The target was a GAF domain-containing protein from Faecalibaculum.

Target sequence: MNNTPDTLLAAQAQALCDTPHSLSAICNILALIYWSADSINWAGLYFTDPDGSLYLGPFVGKSACMEIAAGTGVVGTCASRKEPLLVPDVHAFPGHIACDSESRSEAVFPLMQDETVIAVLDIDCLQTDGITPDQFRSFQTIAGLIADLPAKEGNLRSGLSSAD

Starting nanobody, numbered sequentially along its chain: EVQLVESGGGLVRAGGSLRLSCAASLRASRLSIDSMGWFRQDPGKEREFVAAIYIANGITSYPDSVKGRFTISKDNARNAVYLQMNNLKPEDTAVYYCAVAVYDSDTGILPAYWGQGTQVTVSS

Computed backbone of the complex, before any changes:
């Protein structure tokens, strides 16, 4: 079937969005991504501050950098460019942010609200070139699903529910 | 579609200084430079990160082994970066490779490209 595992992954992520609890959906989607391939060793969100810097949100994997300076690293570059990025070898990336990570390749996706990046979805892989074009497209679809989750349930940035 | 021109390097006594240069030329408008910098390599070892600069915002990064001694700077008009290496030590002896991360807007891929390498030798 031409709707292979990547299409299935996005469909599974969409089903997880059927809830009033946006933070729960995000956490389940990150787990879905993390367990979708043996090579994925980290999946998470970084939330943007108004100055363009980012801070660590929900994630699955080893602990990571809690803050990213505006325009730095793969995540910061993604936020600045407002474009998805696929980095085949993070160890060859000048200015690599030294987090305690065994990661060798990385894909990042901006979560857009209108023209503003509200967060970055960050997915790391243990091998160079570890993220296929099909996976990249599927993760881009999933990033869009996360970006569309209703903010009224909770503050996506903080992960806390709004008071009713 | 990406070409790097490296210059500088050579033989210097401990405590001396050298300045490396690296200029990138991009042959397509879909390409843009994200960051540039240097790695160095001893024979039989992995390349070690030395210095980097993000082209858009000028933010620099260094490992502890060179911090305070090495300074990277950029010239946006030439797509060039310079590494000023001061107070050189024998352990700084290595081949220094310029690296550039280039974004391809058609694919979203951000690969790195490497120069041919420049020998730096610091005699005691």
């Amino acid at each position: 079937m031409n709707n292979t595992p990547d299409t299935l992954l996005a469909a599974q992520a969409q089903a997880l969005c059927d809830t009033p609890h946006s933070l729960s959906a995000i956490c389940n989607i990150l787990a879905l991504i993390y367990w979708s391939a043996d090579s994925i060793n980290w999946a998470g969100l970084y939330f943007t501050d108004p100055d363009g810097s980012l801070y660590l949100g929900p994630f699955v994997g080893k602990s990571a950098c809690m803050e990213i300076a505006a325009g730095t690293g793969v995540v910061g570059t993604c936020a600045s460019r407002k474009e998805p990025l696929l980095v085949p070898d993070v160890h060859a990336f000048p200015g690599h942010i030294a987090c305690d990570s065994e990661s060798r390749s990385e894909a990042v996706f901006p979560l857009m609200q209108d023209e503003t990046v509200i967060a970055v979805l960050d997915i790391d892989c243990l091998q160079t070139d570890g993220i296929t074009p099909d996976q990249f497209r599927s993760f881009q679809t999933i990033a869009g699903l996360i970006a569309d989750l209703p903010a009224k349930e909770g503050n996506l940035r903080s992960g806390l529910s709004s008071a009713d | 579609e990406v070409q790097l021109v490296e210059s500088g390097g050579g033989l210097v006594r401990a405590g001396g200084s050298l300045r490396l240069s690296c200029a990138a030329s991009l042959r397509a408008s879909r390409l843009s430079i994200d960051s540039m910098g240097w790695f160095r390599q001893d024979p039989g070892k992995e390349r070690e990160f030395v210095a980097a600069i993000y082209i858009a915002n000028g933010i620099t990064s260094y490992p502890d082994s060179v911090k305070g001694r090495f300074t990277i700077s950029k010239d946006n008009a030439r797509n060039a970066v310079y590494l000023q290496m001061n107070n050189l030590k024998p352990e700084d002896t290595a081949v220094y490779y310029c690296a550039v991360a280039v974004y391809d807007s058609d694919t979203g891929i951000l690969p790195a490209y490497w120069g041919q390498g420049t020998q730096v030798t610091v005699s005691s």

Every structure here was modeled, and every binding outcome was predicted from those models rather than measured.

## Design 1: I33Q, A101I, G108L

Predicted affinity for the I33Q, A101I, G108L variant fell sharply. In the starting binder, I33 grazed target R81, A101 rested against target F93, and G108 made a backbone hydrogen bond with target L86. The variant could not be placed reliably, so we can't blame any one mutation. The start remained the running best.

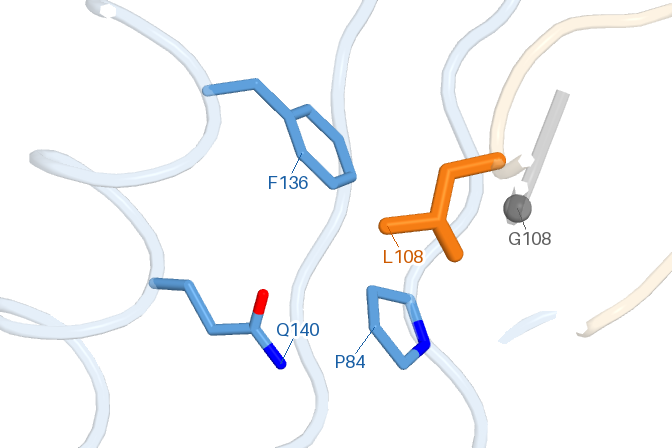
Here is G108L near target P84, F136 and Q140, with the old side chain gray, the new one orange and target residues blue. Only one of the repeated predictions is pictured each time, with dashes for its possible hydrogen bonds; the description keeps to bonds found in a majority of the models.

## Design 2: I59T

On this prediction, I59T made binding about the same. Binder position 59, in CDR2, lay against target T72 whether it held isoleucine or threonine, and framework F39 picked up a contact with target H91. A smaller, more polar side chain was apparently acceptable here, but the running best kept its isoleucine.

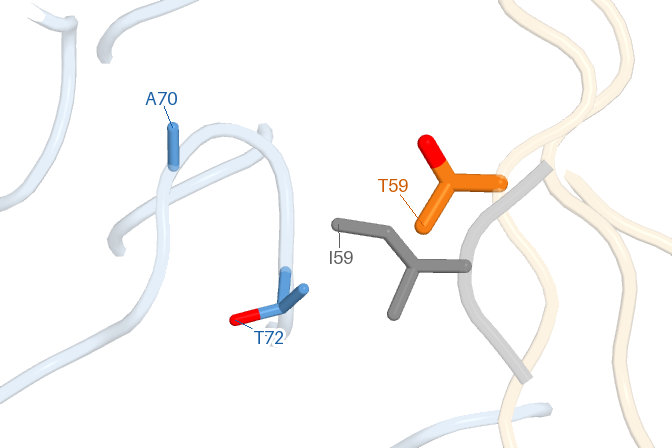
This is I59T beside target A70 and T72.

## Design 3: A112V

A112V, when placed in the running best, shifted predicted binding favorably. This CDR3 residue touched target A92 before and after, and valine's extra methyl groups may have covered that small nonpolar patch more fully. Binder D34 lost its contact with target F93, yet the design came out ahead, and V112 was carried forward.

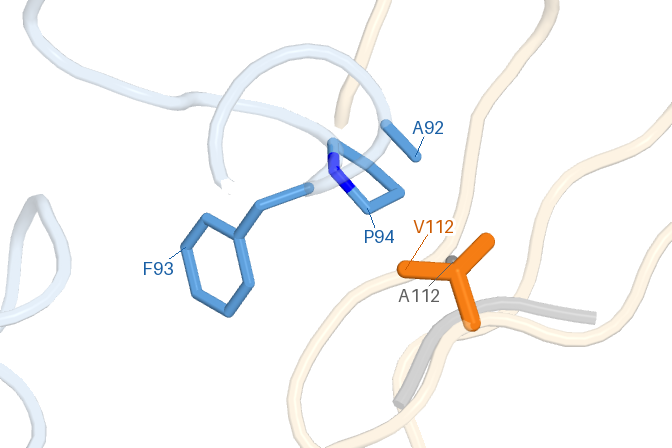
We see A112V with target A92, F93 and P94.

## Design 4: Y54N, N57Q, G108L

The computed verdict on Y54N, N57Q and G108L was greatly reduced binding. Consider what Y54 had been doing in CDR2: it nestled against target T72, F93 and G95 and hydrogen-bonded to the backbone of G73 and G95. Binder N57 had bonded to the backbone of target G71. No trustworthy complex emerged, so losing the ring was only one possible cause. All three mutations were dropped.

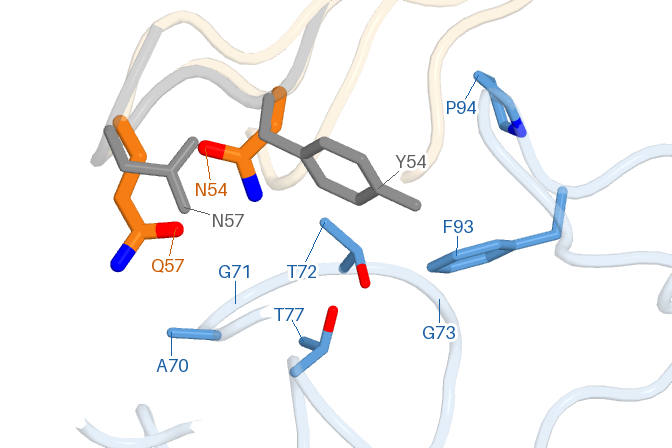
Y54N and N57Q appear with target A70 through G73, T77, F93 and P94.

## Design 5: Y54R

Relative to the running best, Y54R made the nanobody a poorer predicted binder. Arginine touched target T77 and hydrogen-bonded to S80, abandoning the tyrosine's partners. Binder S35 also lost its bond to the backbone of target P94, although binder Y103 gained one to target E83. A flexible, charged chain seemed a poor substitute for the ring, and Y54 stayed.

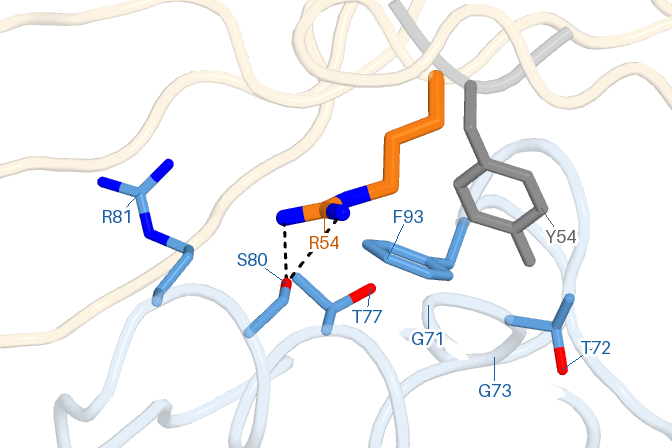
Here is Y54R among target T72, G73, T77, S80 and F93.

## Design 6: A52I, Y54M, V112F

The A52I, Y54M, V112F mutant was classified, by prediction, as strongly affinity-reducing. It enlarged binder A52, which sat against target P94, and binder V112, which sat against target A92, while removing the tyrosine's ring and hydroxyl. Crowding was plausible, but without a dependable model the cause stayed open. Nothing was kept.

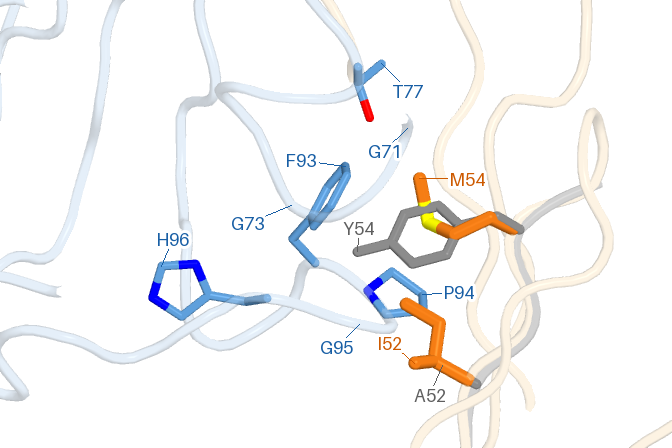
Y54M and A52I are laid onto the earlier design's pose, near target G73, F93, P94 and G95.

## Design 7: I59E

Predicted affinity for the I59E variant went down steeply. Isoleucine had leaned on target T72, whereas glutamate found no lasting partner, and a new hydrogen bond from binder Y103 to target E83 did not compensate. Since polar threonine had been tolerated, we might suspect the negative charge. The running best was unchanged.

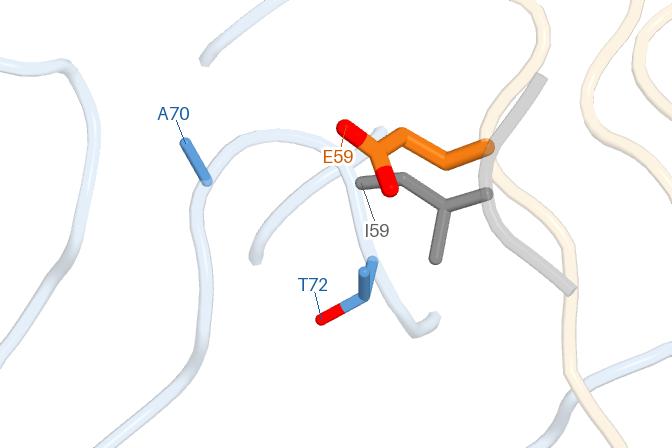
This view shows I59E with target A70 and T72.

## Design 8: I59D

On this prediction, I59D made binding much weaker. With aspartate replacing the isoleucine beside target T72, the binder had no convincing placement, and the mutation was discarded. Acids of different lengths had now both fared badly, suggesting that charge mattered more than reach, perhaps because a carboxylate is costly to pull out of water.

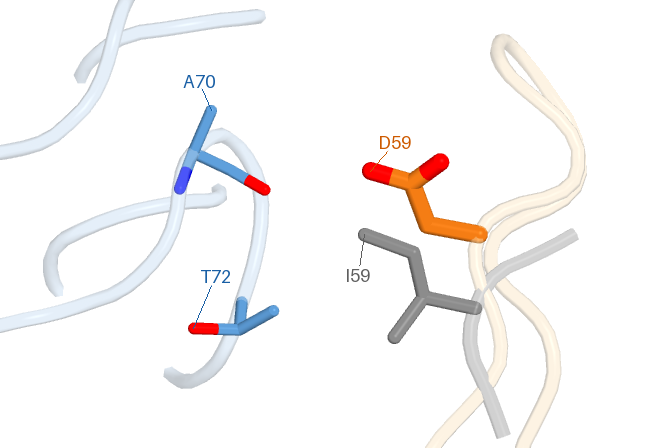
Here I59D is drawn next to target A70 and T72.

## Design 9: Y54D, A99F

Y54D and A99F, placed in the running best, shifted predicted binding very unfavorably. The new CDR3 phenylalanine met target A92, which alanine had only brushed, but binder D54 merely skimmed target P94. The whole nanobody moved: S32 and S35 lost their hydrogen bonds to target R81 and P94, and L110 left target V87. Neither mutation went forward.

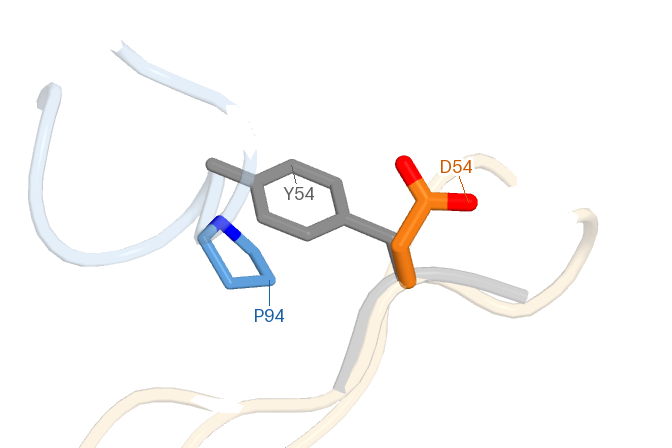
Y54D is shown near target P94, with the old binder laid onto the new pose.

## Design 10: I33V, Y54F

The modeled verdict on I33V with Y54F was severely reduced binding. Both changes looked mild, since binder I33 had no persistent target contact and phenylalanine preserved the ring at 54. The missing hydroxyl may have cost the hydrogen bonds to target G73 and G95, but the complex was too uncertain to tell, and I33V could have altered CDR1. The pair was set aside.

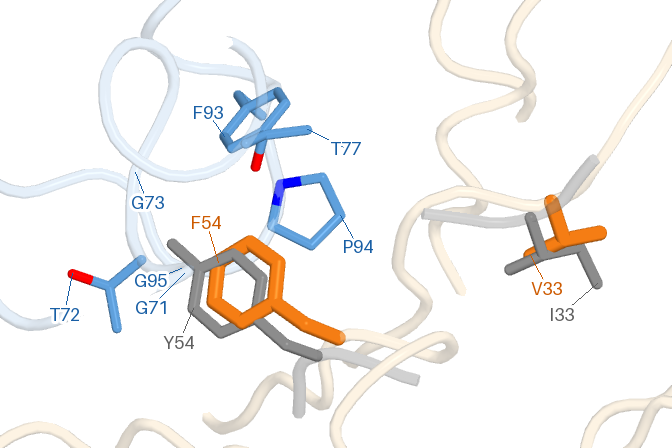
We see Y54F and I33V with target T72, G73, T77, F93 and G95.

## Design 11: S35N, G108Y

Relative to the running best, S35N and G108Y made a better predicted binder. In CDR1, asparagine preserved the hydrogen bond to the backbone of target P94 and added packing against F93 and P94. In CDR3, tyrosine retained the backbone pairing with target L86 and reached P84 and F136, nonpolar surfaces that glycine had no side chain to cover.

Binder F39 and F49 also closed onto target P94, and Y103 bonded to target E83. Both mutations were carried forward, though we can't divide the credit.

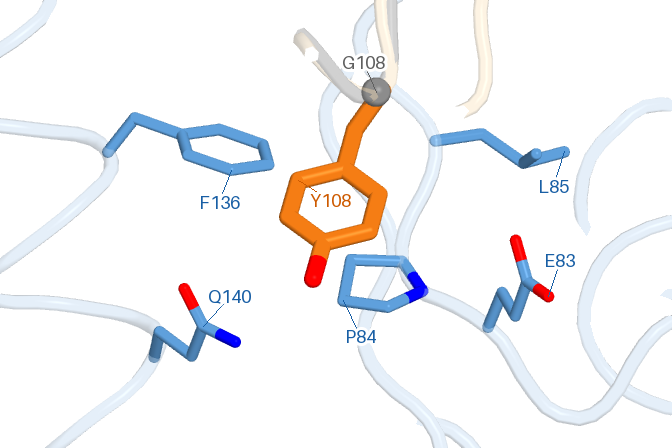
Here is G108Y with target E83, P84, L85, F136 and Q140.

## Design 12: N35S, Y108L

For the N35S, Y108L mutant, the predicted classification was strongly affinity-reducing. Serine held on to target P94 but gave up F93, and binder F49 slipped off P94. Leucine kept the same target partners as tyrosine, P84, F136 and the L86 backbone, so the contacts at 108 did not explain the drop. Leucine there had accompanied large losses before, but never alone. N35 and Y108 stayed.

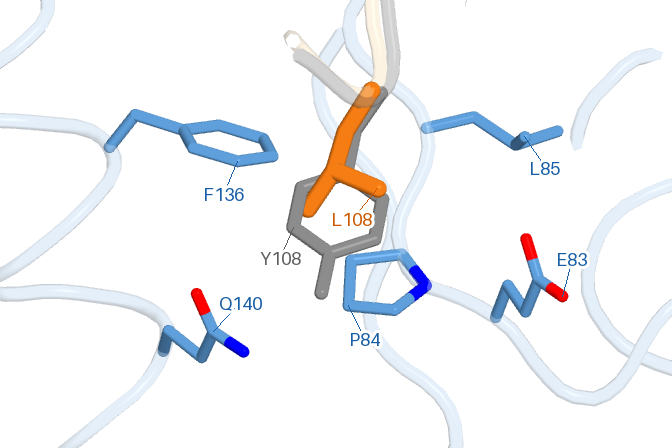
This is Y108L with target E83, P84, L85, F136 and Q140.

## Design 13: Y54F, V112F

Predicted affinity for the Y54F, V112F variant dropped a long way. Binder F54 still touched target F93 but lost T72 and the hydrogen bond to G73. Binder F112 spread from target A92 onto F93 and P94. Meanwhile, binder N35 lost its F93 contact and P94 hydrogen bond, and binder F39 left P94. The missing hydroxyl, crowding from F112, or both could have been responsible. Neither change was retained.

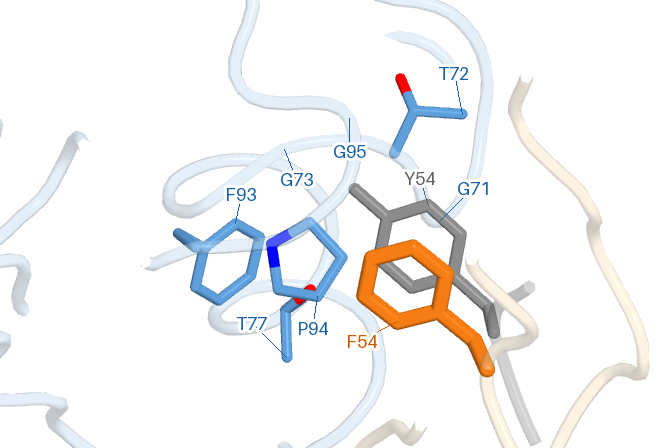
Y54F appears among target T72, G73, F93, P94 and G95.

## Design 14: D34N

On this prediction, D34N made binding stronger. By this stage the CDR1 aspartate formed a salt bridge with target R81, and asparagine replaced it with a hydrogen bond. Binder N35 and A101 lost packing against target P94 and F93, respectively, so the contacts offered no clear reason for the gain. Perhaps a neutral amide was cheaper to bury. N34 joined the running best.

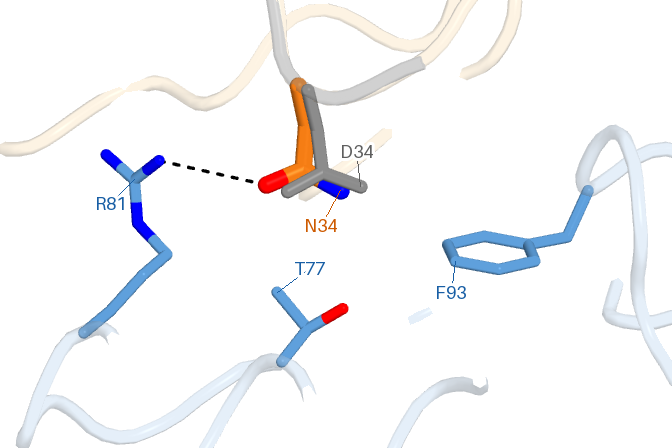
Here is D34N with target T77, R81 and F93.

## Design 15: S32K

S32K, introduced into the running best, moved predicted binding sharply downward. The small CDR1 serine had hydrogen-bonded to target R81, while lysine made only glancing contact, plausibly because the positive charges repelled. Binder Y108 gained a contact with target E83, but Y103 lost its bond to the backbone of target P84. Serine stayed.

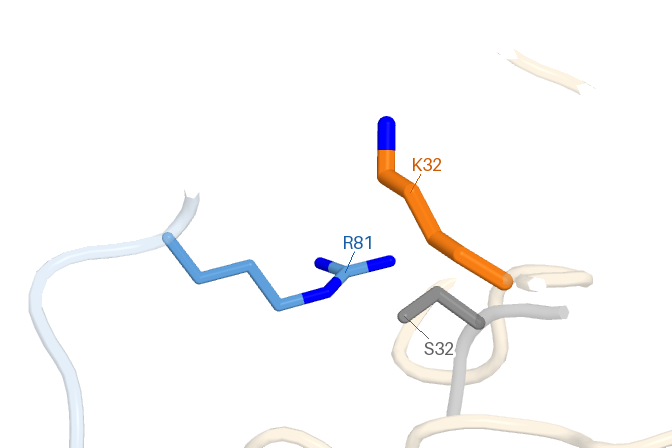
This view shows S32K beside target R81.

## Design 16: S29P, I59K, P111T

The computed verdict on S29P, I59K and P111T was improved binding. Lysine maintained the contact with target T72 and added a hydrogen bond to the backbone of A70. Binder position 29, in CDR1, had no stable target contact either way, and position 111, in CDR3, gave up a faint touch on target P88. The new bond was the visible gain, but this design did not isolate it. All three mutations were carried forward.

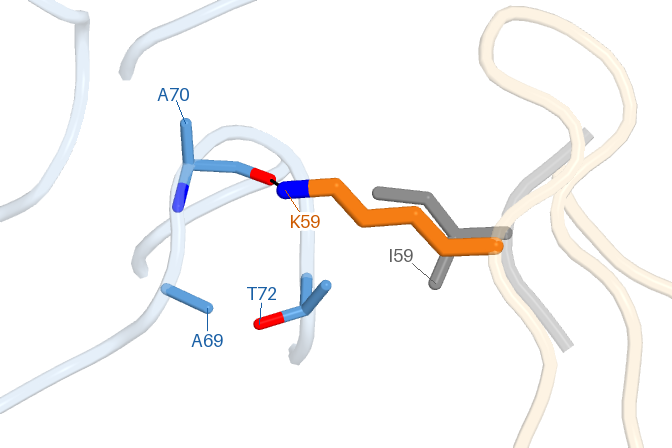
We see I59K with target A69, A70 and T72.

## Design 17: S61N, I109V

Relative to the running best, S61N and I109V gave a roughly equivalent predicted binder. Position 61 in CDR2 hardly reached target G95 with either side chain, and valine in CDR3 sat against target L86 and P88 as isoleucine had. These conservative swaps apparently disturbed little, and they were not adopted.

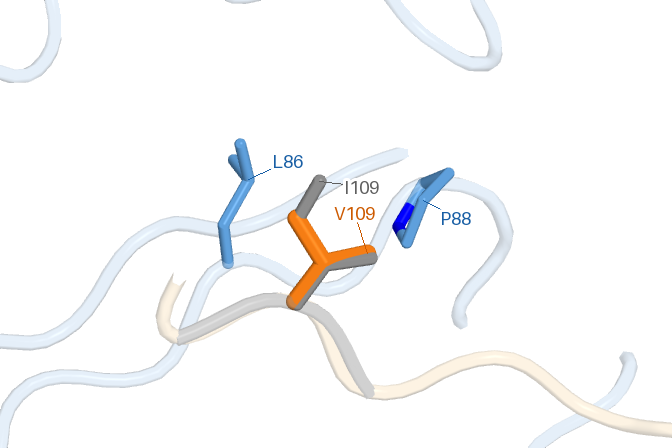
Here is I109V beside target L86 and P88.

## Design 18: K59I

The K59I mutant was classified as about affinity-neutral in the prediction. Restoring isoleucine removed the hydrogen bond to target A70 and preserved the contact with T72. So that bond seemed to add little, and the gain in design 16 more likely involved S29P, P111T or both, perhaps through loop shape. K59 remained.

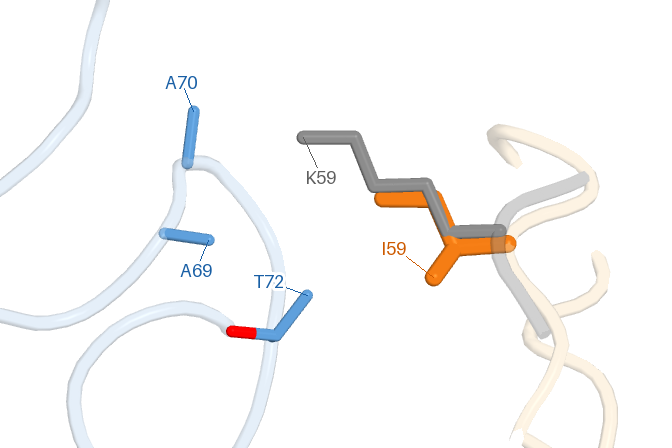
This is K59I with target A69, A70 and T72.

## What the predictions favored

The overall best was design 16, carrying S29P, D34N, S35N, I59K, G108Y, P111T and A112V. Its interface was modeled with confidence, and its predicted binding was far better than the start's.

Final sequence: EVQLVESGGGLVRAGGSLRLSCAASLRAPRLSINNMGWFRQDPGKEREFVAAIYIANGKTSYPDSVKGRFTISKDNARNAVYLQMNNLKPEDTAVYYCAVAVYDSDTYILTVYWGQGTQVTVSS

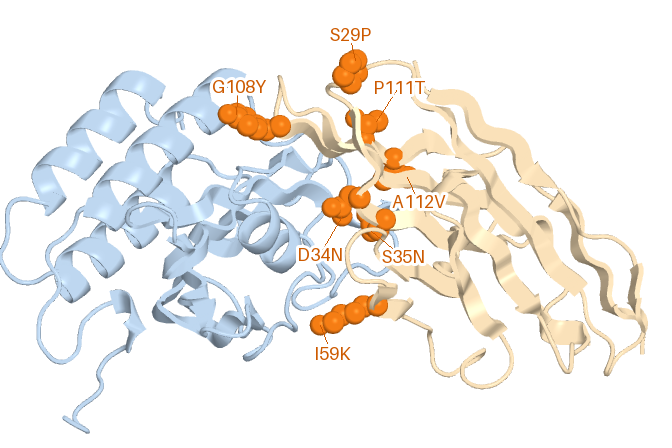
The whole final complex has the target in pale blue, the binder in pale orange, and side chains that differ from the start as orange spheres.

So what did this target want? Around target A92, F93 and P94, the predictions favored close nonpolar packing from binder F39, F49, A52 and W114, with valine preferred over alanine at 112. They favored tyrosine at binder position 54, offering a ring to target F93 and a hydrogen bond to the G73 backbone. Every design that replaced it lost ground, although only arginine was tested alone.

Along the target's strand, binder residues 108 and 110 paired with the L86 backbone, supported by Y103 and a branched nonpolar residue at 109. Tyrosine at 108, over target P84 and F136, was favored together with asparagine at 35, beside target P94. Near target T77 and R81, the predictions preferred compact, neutral hydrogen-bonding residues, binder S32 and N34. Binder position 59 accepted isoleucine, threonine or lysine against target T72.

The predictions argued against an acid at binder position 59, lysine at 32 and replacing Y54. Leucine at 108 and phenylalanine at 112 also deserved caution, though their poor outcomes always came in the company of other mutations.